# Substitutions in a minibinder against an RcpC/CpaB domain protein

The target is the Flp pilus assembly protein RcpC/CpaB domain-containing protein from unclassified Elusimicrobiota.

Target sequence: MKTIAIAVLLAAAPAAAGEQKEAVSQEAPAKAPAGLVKGYRGTTIPVAGHQLLFLKKGDRVDVLVTFDAKMVDKDKKERKEKITASILQNVVVINVSKPAKLDEPGVVELLLNPNEAQYAALSTSQGIVSITVRAPGDTELHPMEMASFRKLIK

Starting binder sequence: DEEKEKFFDKMVPVVDQYLSQFGVNLTPEKKREIREELRKLFEKNGGLPSPDFAEDVKRFVKELLS

Predicted starting complex, target first:
Amino acid sequence: MKTIAIAVLLAAAPAAAGEQKEAVSQEAPAKAPAGLVKGYRGTTIPVAGHQLLFLKKGDRVDVLVTFDAKMVDKDKKERKEKITASILQNVVVINVSKPAKLDEPGVVELLLNPNEAQYAALSTSQGIVSITVRAPGDTELHPMEMASFRKLIK
Amino acid sequence: DEEKEKFFDKMVPVVDQYLSQFGVNLTPEKKREIREELRKLFEKNGGLPSPDFAEDVKRFVKELLS
Repeated sequence: MKTIAIAVLLAAAPAAAGEQKEAVSQEAPAKAPAGLVKGYRGTTIPVAGHQLLFLKKGDRVDVLVTFDAKMVDKDKKERKEKITASILQNVVVINVSKPAKLDEPGVVELLLNPNEAQYAALSTSQGIVSITVRAPGDTELHPMEMASFRKLIK
Repeated sequence: DEEKEKFFDKMVPVVDQYLSQFGVNLTPEKKREIREELRKLFEKNGGLPSPDFAEDVKRFVKELLS
């Protein structure tokens, strides 16, 4: 009596019960920490069409968001202030969808990890997203700062 | 008009940034010349920021690099 029971294991659910190679995948994830599997996202964001004029696949960009913030000064008076924040630095462009007219929005697709994708999605809902293209070889990361018109005119 | 001028205000920095990647730094006079050329290309293309206008702008800017 050969080990037909073992051979039956190999044939037990080849394609019909789903993929047996999927079962191997399932075993691997159960043992591996989540950090071993890099999750990259092709995340699309709308940007002004003129910003895409020279942009191409493989470029590195920084992503900014500009939004209205309600500020209360010591006089207890509310005022609106436009704030621009750098939310992503040195991210890769994997696709560009240019609009028919440069005064219309286009779409850029960025290669982001899950946390970066969350920031991009939140920023799109909170304000106007823009990009700045990095010079080739510029990989410097800067502290993320917020700018306001008041700080600019000091 | 005023809306057209705001569009050129947005376009000149895009050209400037692109040229800076190749080591070209524009003087204020050169920026004014580029703005006037953008206006000419815009009018040539029927006053629309169309794909034909975009191609003319790219061609013009690449000639500045040669």

All structures here are computational predictions, and every outcome comes from evaluating the modelled interface, not from measurement.

## P51T

The P51T mutant is predicted to bind more tightly than the starting design. In helix 3 of the binder, P51 rests against target A100, whereas T51 forms a hydrogen bond with it, backbone to backbone. Proline has no amide hydrogen to donate, so the gain plausibly comes from giving the main chain an NH group. This mutant becomes the working design.

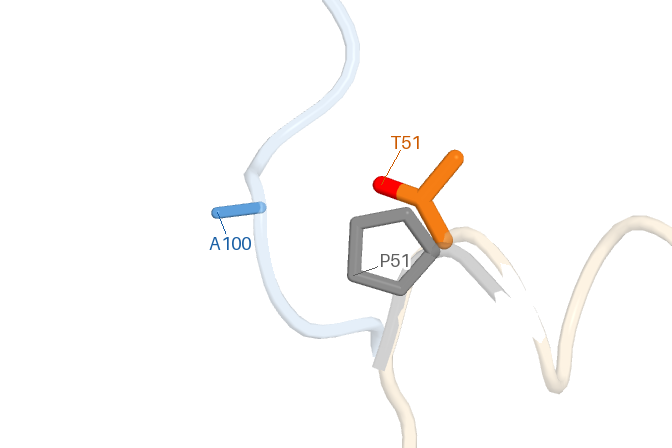
P51T beside target A100, with the old side chain in gray, the new one in orange and the target in blue. Each close-up shows one of several predicted models, with close polar atoms joined by dashes; the description keeps to bonds found in a majority of the models.

## A54E

A54E ranks lower than the working design and is dropped. The small A54 in binder helix 3 touches target L102. Glutamate keeps that contact, reaches target L53 and forms a salt bridge with target K98, while binder V14 also meets L53. However, the backbone bond between binder T51 and target A100 disappears. Fitting in the larger, charged side chain may cost more than its new contacts return.

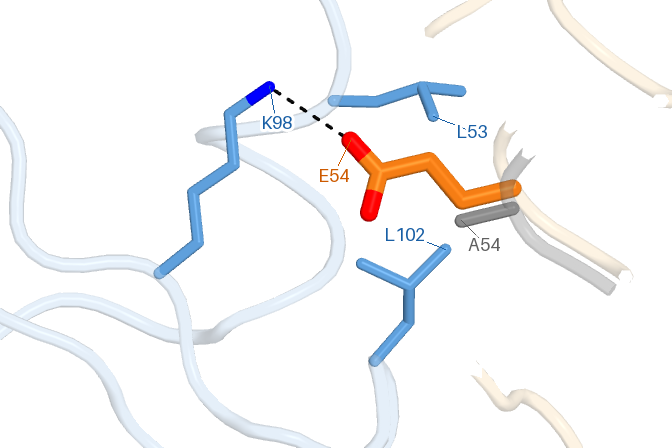
A54E with target L53, K98 and L102.

## P49E

Replacing P49 with glutamate is predicted to be strongly deleterious. This binder loop residue lies against target L102 and D103, and its backbone hydrogen-bonds to that of L102. The mutant cannot be placed reliably on the target, so its contacts are unknown. Proline restricts backbone motion and may hold the loop in the shape that this bond requires.

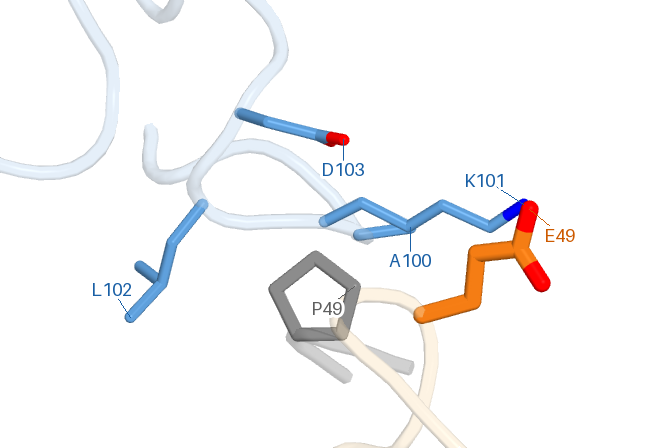
P49E laid onto the working design's pose, with target A100, K101, L102 and D103.

## Y18I

With Y18I, the design is predicted to bind much worse. Y18 in binder helix 1 meets another aromatic residue, target F54, but the mutant has no dependable binding geometry. Isoleucine is hydrophobic, yet short and branched, which suggests that reach or a flat ring matters more here than hydrophobicity alone.

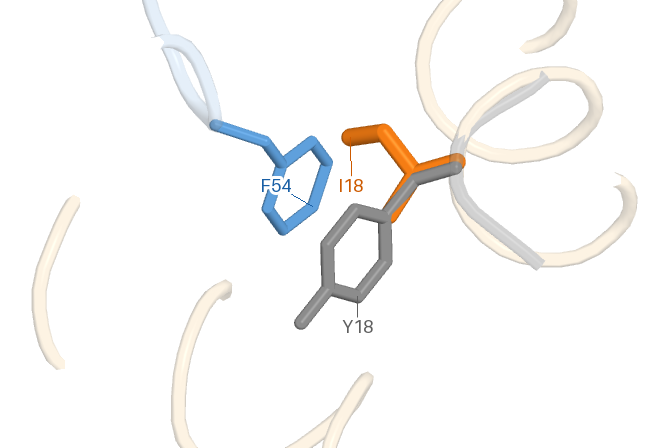
Y18I overlaid on the working design's pose, beside target F54.

## F53G and A54D

The double mutant F53G, A54D ranks far lower. Both original residues, in binder helix 3, contact target L102, and no trustworthy complex emerges once they are replaced. Glycine removes a large nonpolar surface and tends to destabilize helices, while aspartate brings a charge to a position facing leucine. Either substitution, or both, could be responsible.

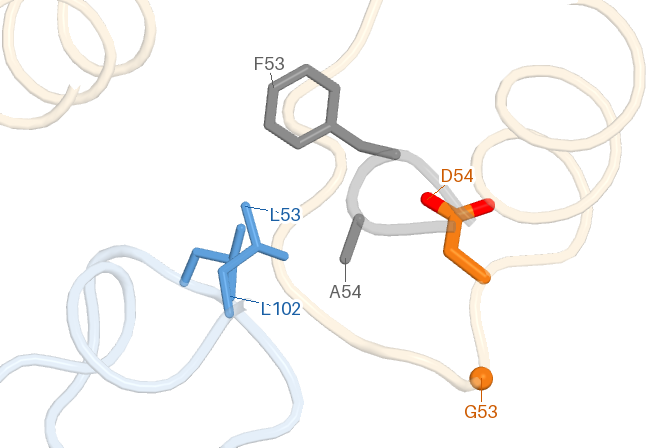
F53G and A54D laid onto the working design's pose, with target L53 and L102.

## F7Y

F7Y is predicted to bind far more weakly. The phenylalanine in binder helix 1 sits against target L102 and D103; with tyrosine, the binder's placement becomes uncertain. The only chemical difference is a hydroxyl group, which perhaps finds neither room nor a hydrogen-bond partner. Even a conservative substitution can be too much for an interface position.

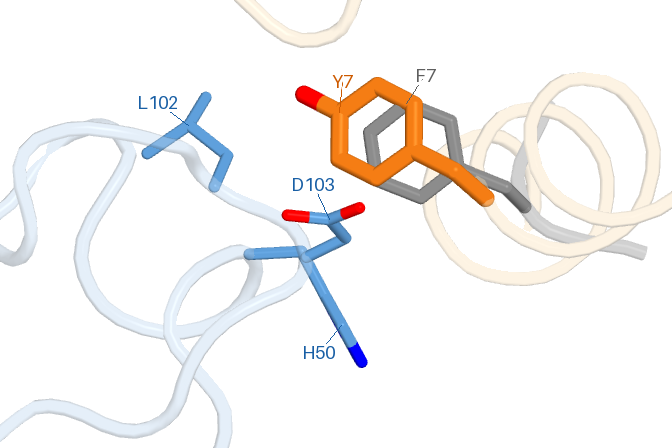
F7Y with target H50, L102 and D103.

## Q21N

Shortening Q21 to asparagine is predicted to be beneficial. Q21 in binder helix 1 touches target A135. N21 retains that contact and adds a hydrogen bond to the backbone of target V133, while binder Q17 loses its own bond to that backbone. The bond thus changes hands, and the shorter amide may offer better geometry with less flexibility to give up. Q21N joins P51T in the working design.

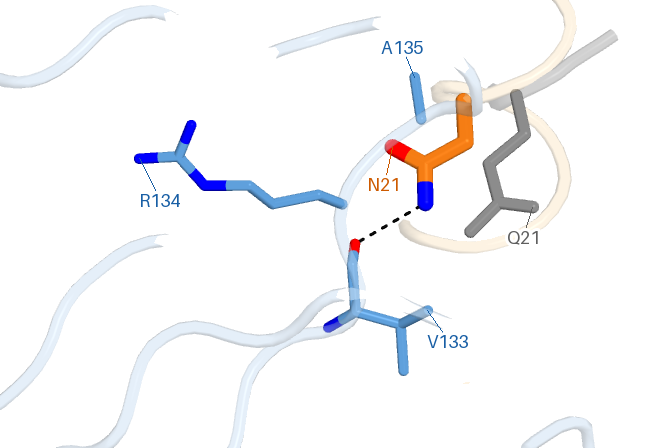
Q21N with target V133, R134 and A135.

## T51Q

T51Q ranks about level with the working design, which keeps its threonine. Glutamine preserves the main-chain bond to target A100, consistent with that bond needing a backbone NH more than a particular side chain. It also hydrogen-bonds to the backbone of target P99, without evident benefit. Ordering a long side chain and displacing water may offset the addition.

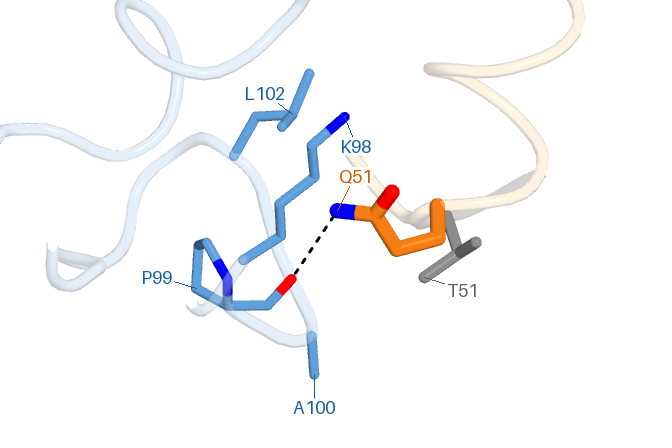
Binder T51Q with target K98, P99, A100 and L102.

## K10M and Y18D

Together, K10M and Y18D are predicted to be highly deleterious. In binder helix 1, K10 lies along target H50 and Y18 against target F54, but the mutant yields no reliable arrangement to compare. Exchanging the ring at position 18 for a short, charged group is a reasonable suspect given Y18I, although the effect of K10M cannot be separated out.

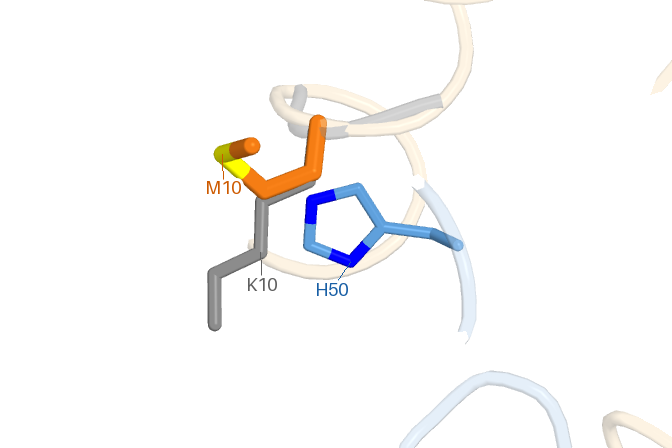
K10M overlaid on the working design's pose, next to target H50.

## F42Y

The F42Y substitution is predicted to be neutral and is not retained. Position 42 belongs to binder helix 2, and neither ring makes a persistent contact with the target. The chemical change is the same as in F7Y, so the contrast probably reflects the surroundings into which the hydroxyl is introduced.

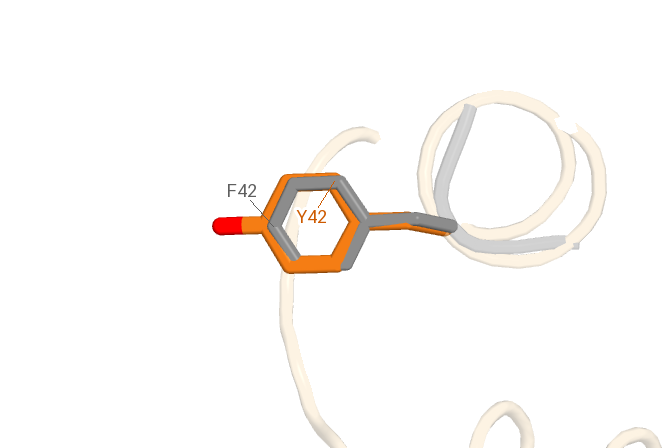
F42Y, with no target residue near enough to be drawn.

## K58H

The K58H mutant is predicted to bind worse. K58 in binder helix 3 lies across target L53 and F54, close to the like charge of target K98. Histidine removes that pairing, keeps both contacts and hydrogen-bonds to the L53 backbone. Elsewhere, binder M11 gains contact with target L53, while binder A54 loses target L102. That loss may matter, but these mostly favorable-looking changes do not clearly explain the result. Lysine stays.

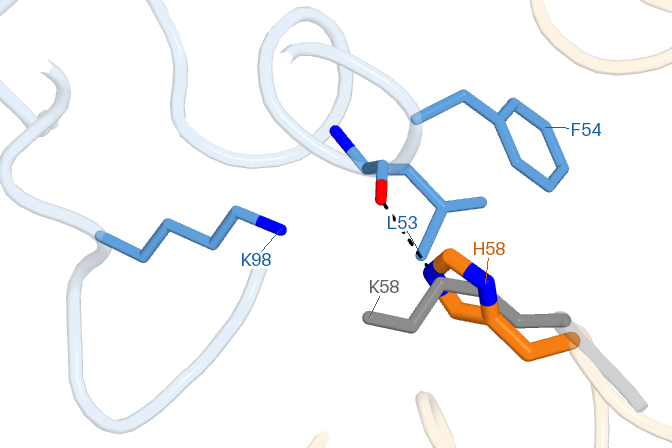
K58H with target L53, F54 and K98.

## Y18N and N21Q

Combining Y18N with the reversion N21Q gives a mutant that ranks much lower, and the binder shifts on the target. Binder position 18 leaves target F54 to hydrogen-bond with target S86 and touch M144. Position 21 trades target V133 and A135 for contact with L88 and a bond to the Q89 backbone.

Farther away, binder P49 no longer rests on target L102, and binder T51 loses its bond to target A100. The new contacts apparently fail to compensate for the disrupted interface, though neither substitution can be blamed alone.

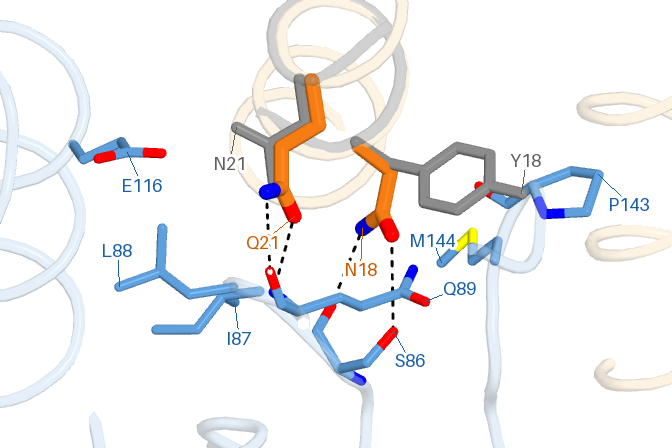
Y18N and N21Q, with the old binder laid onto the new pose and target S86, I87, L88, Q89, E116, P143 and M144 drawn.

## Y18H and T51Q

The pair Y18H and T51Q is predicted to bind better, and both substitutions enter the working design. Binder H18 contacts target F54 as tyrosine does. Binder Q51 again keeps the backbone bond to target A100 and adds one to the P99 backbone.

Because T51Q alone is neutral on the same background, the gain appears to need histidine, either by itself or together with glutamine. Unlike isoleucine, aspartate and asparagine, histidine preserves a flat aromatic ring, which may be why it is tolerated. The contacts do not reveal why it would surpass tyrosine.

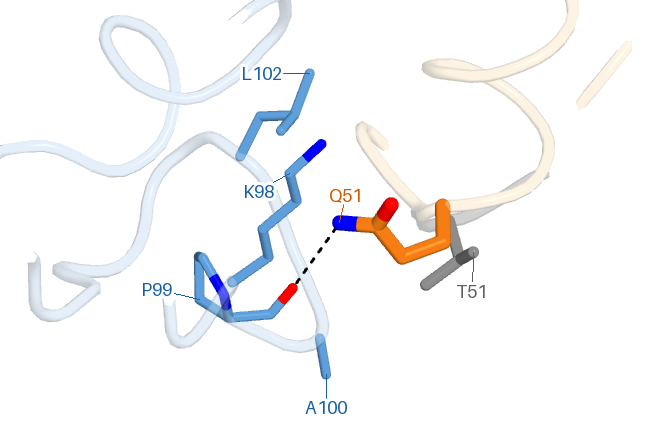
The T51Q substitution with target K98, P99, A100 and L102.

## S50N

S50N leaves the ranking essentially unchanged and is not carried forward. Serine in the binder loop only grazes target A100, and asparagine brushes A100 and K101 similarly lightly. Binder V57 also gains contact with target L53. Position 50 seems too peripheral for this exchange of small polar residues to matter.

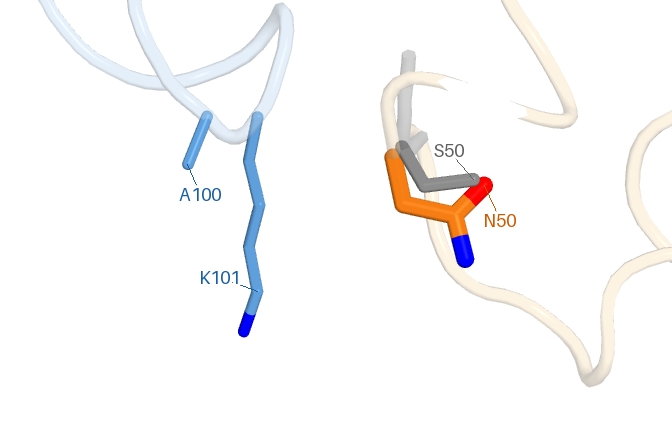
S50N beside target A100 and K101.

## F7L and P49I

Much weaker binding is predicted when F7L and P49I are made together. In the working design, F7 contacts target L102 and D103, while P49 touches D103 and bonds to the L102 backbone. The mutant's position cannot be established with confidence. Both replacements are nonpolar, so this target loop seems to demand particular shapes, as F7Y and P49E also allow, although the share of each substitution is unknown.

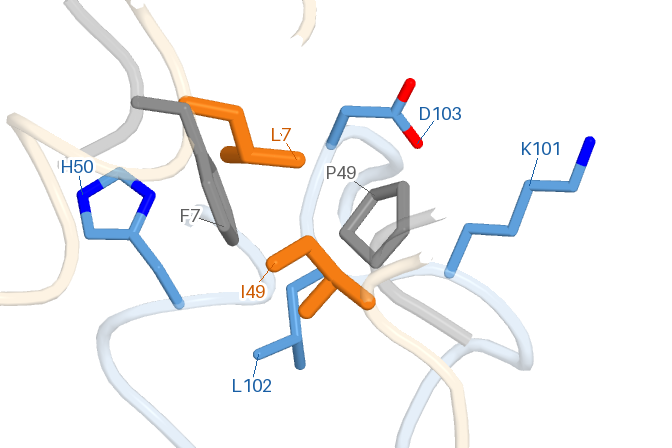
F7L and P49I with target H50, K101, L102 and D103.

## N21R and F53I

The mutant carrying N21R and F53I ranks far below the working design and gives no credible bound structure. Binder N21 normally bonds to the target V133 backbone and touches A135, while binder F53 leans on target L102. Arginine may be too long for the first role, and isoleucine the wrong shape for the second. The pair does not distinguish these possibilities.

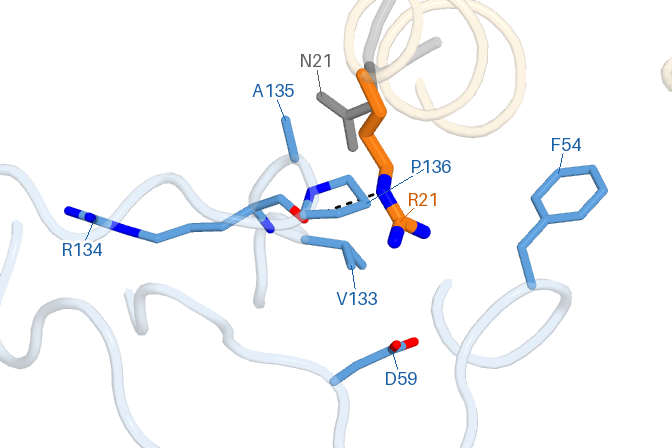
N21R with target F54, D59, V133, R134, A135 and P136.

## L48E

With L48E, the design is predicted to bind about as well as before, so leucine remains. L48 in the binder loop has no lasting target contact, whereas glutamate forms a salt bridge with target K101. Charge pairs at a protein surface often contribute little because water already solvates both partners well, and that may apply here.

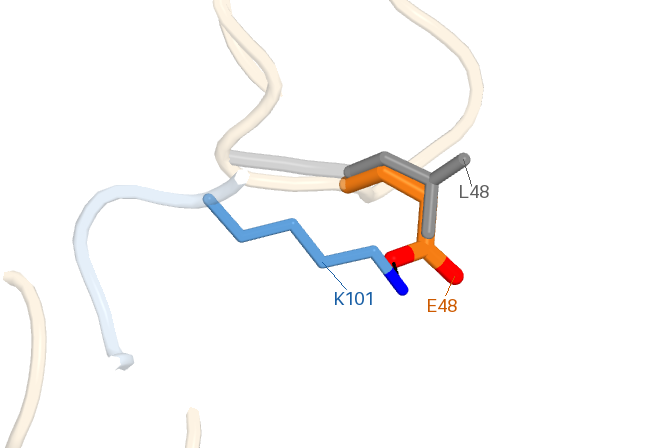
L48E beside target K101.

## K10M and A54L

Making K10M and A54L together is predicted to be severely deleterious. Binder K10 contacts target H50 and binder A54 contacts target L102, but the mutant's docking is too uncertain to assign new contacts. Leucine may crowd a space suited to alanine, in keeping with A54E. However, K10M is never tested alone and both mutants containing it rank far lower, so it may also contribute.

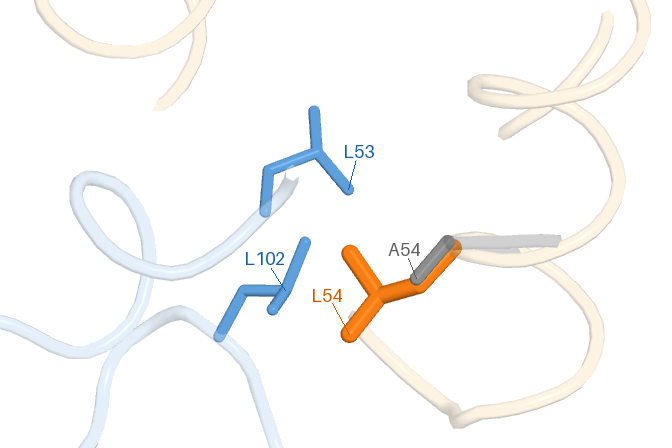
A54L laid onto the working design's pose, with target L53 and L102.

## The resulting design

The best design carries Y18H, Q21N and P51Q, the last reached by way of threonine. It ranks far higher than the starting design, and its interface is predicted with confidence.

Final binder sequence: DEEKEKFFDKMVPVVDQHLSNFGVNLTPEKKREIREELRKLFEKNGGLPSQDFAEDVKRFVKELLS

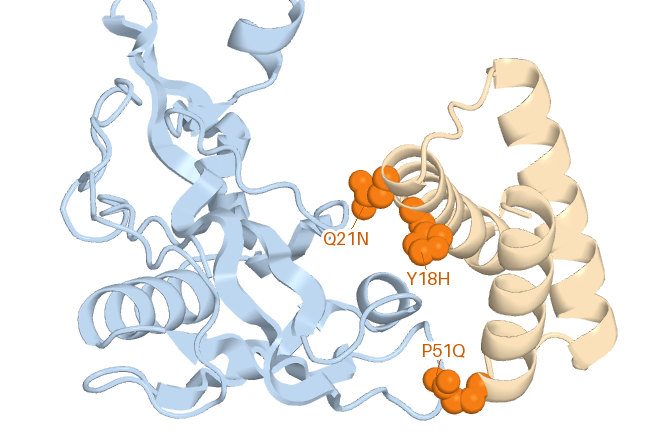
The final complex, with the target in pale blue, the binder in pale orange and side chains that differ from the start as orange spheres.

## What this target wants from a binder

The predictions favor a close fit around two hydrophobic target residues, L102 and F54. Binder F7, M11, F53 and A54 surround target L102, while binder V14, V15, H18, K58 and V61 gather around target F54. Binder K10 and V14 also meet target H50, and binder F22 meets target P136. Among the side chains tried, the preference is for phenylalanine at 7, an aromatic ring at 18 (histidine in the best design), a small alanine at 54 and lysine over histidine at 58. Keeping K10 and F53 looks prudent, although they change only in double mutants.

The predictions also favor hydrogen bonds to the target's backbone. Proline at binder position 49 pairs with target L102, a residue with a backbone NH at 51, such as threonine or glutamine, pairs with target A100, and a short asparagine at 21 reaches target V133.

What they disfavor is removing the ring at 18, replacing the proline at 49, adding a hydroxyl at 7 and probably introducing bulk or charge at 54. Neither mutant with a new salt bridge, to target K98 or K101, ranks higher, so preserving the fit and the backbone bonds appears to count for more than adding charge pairs.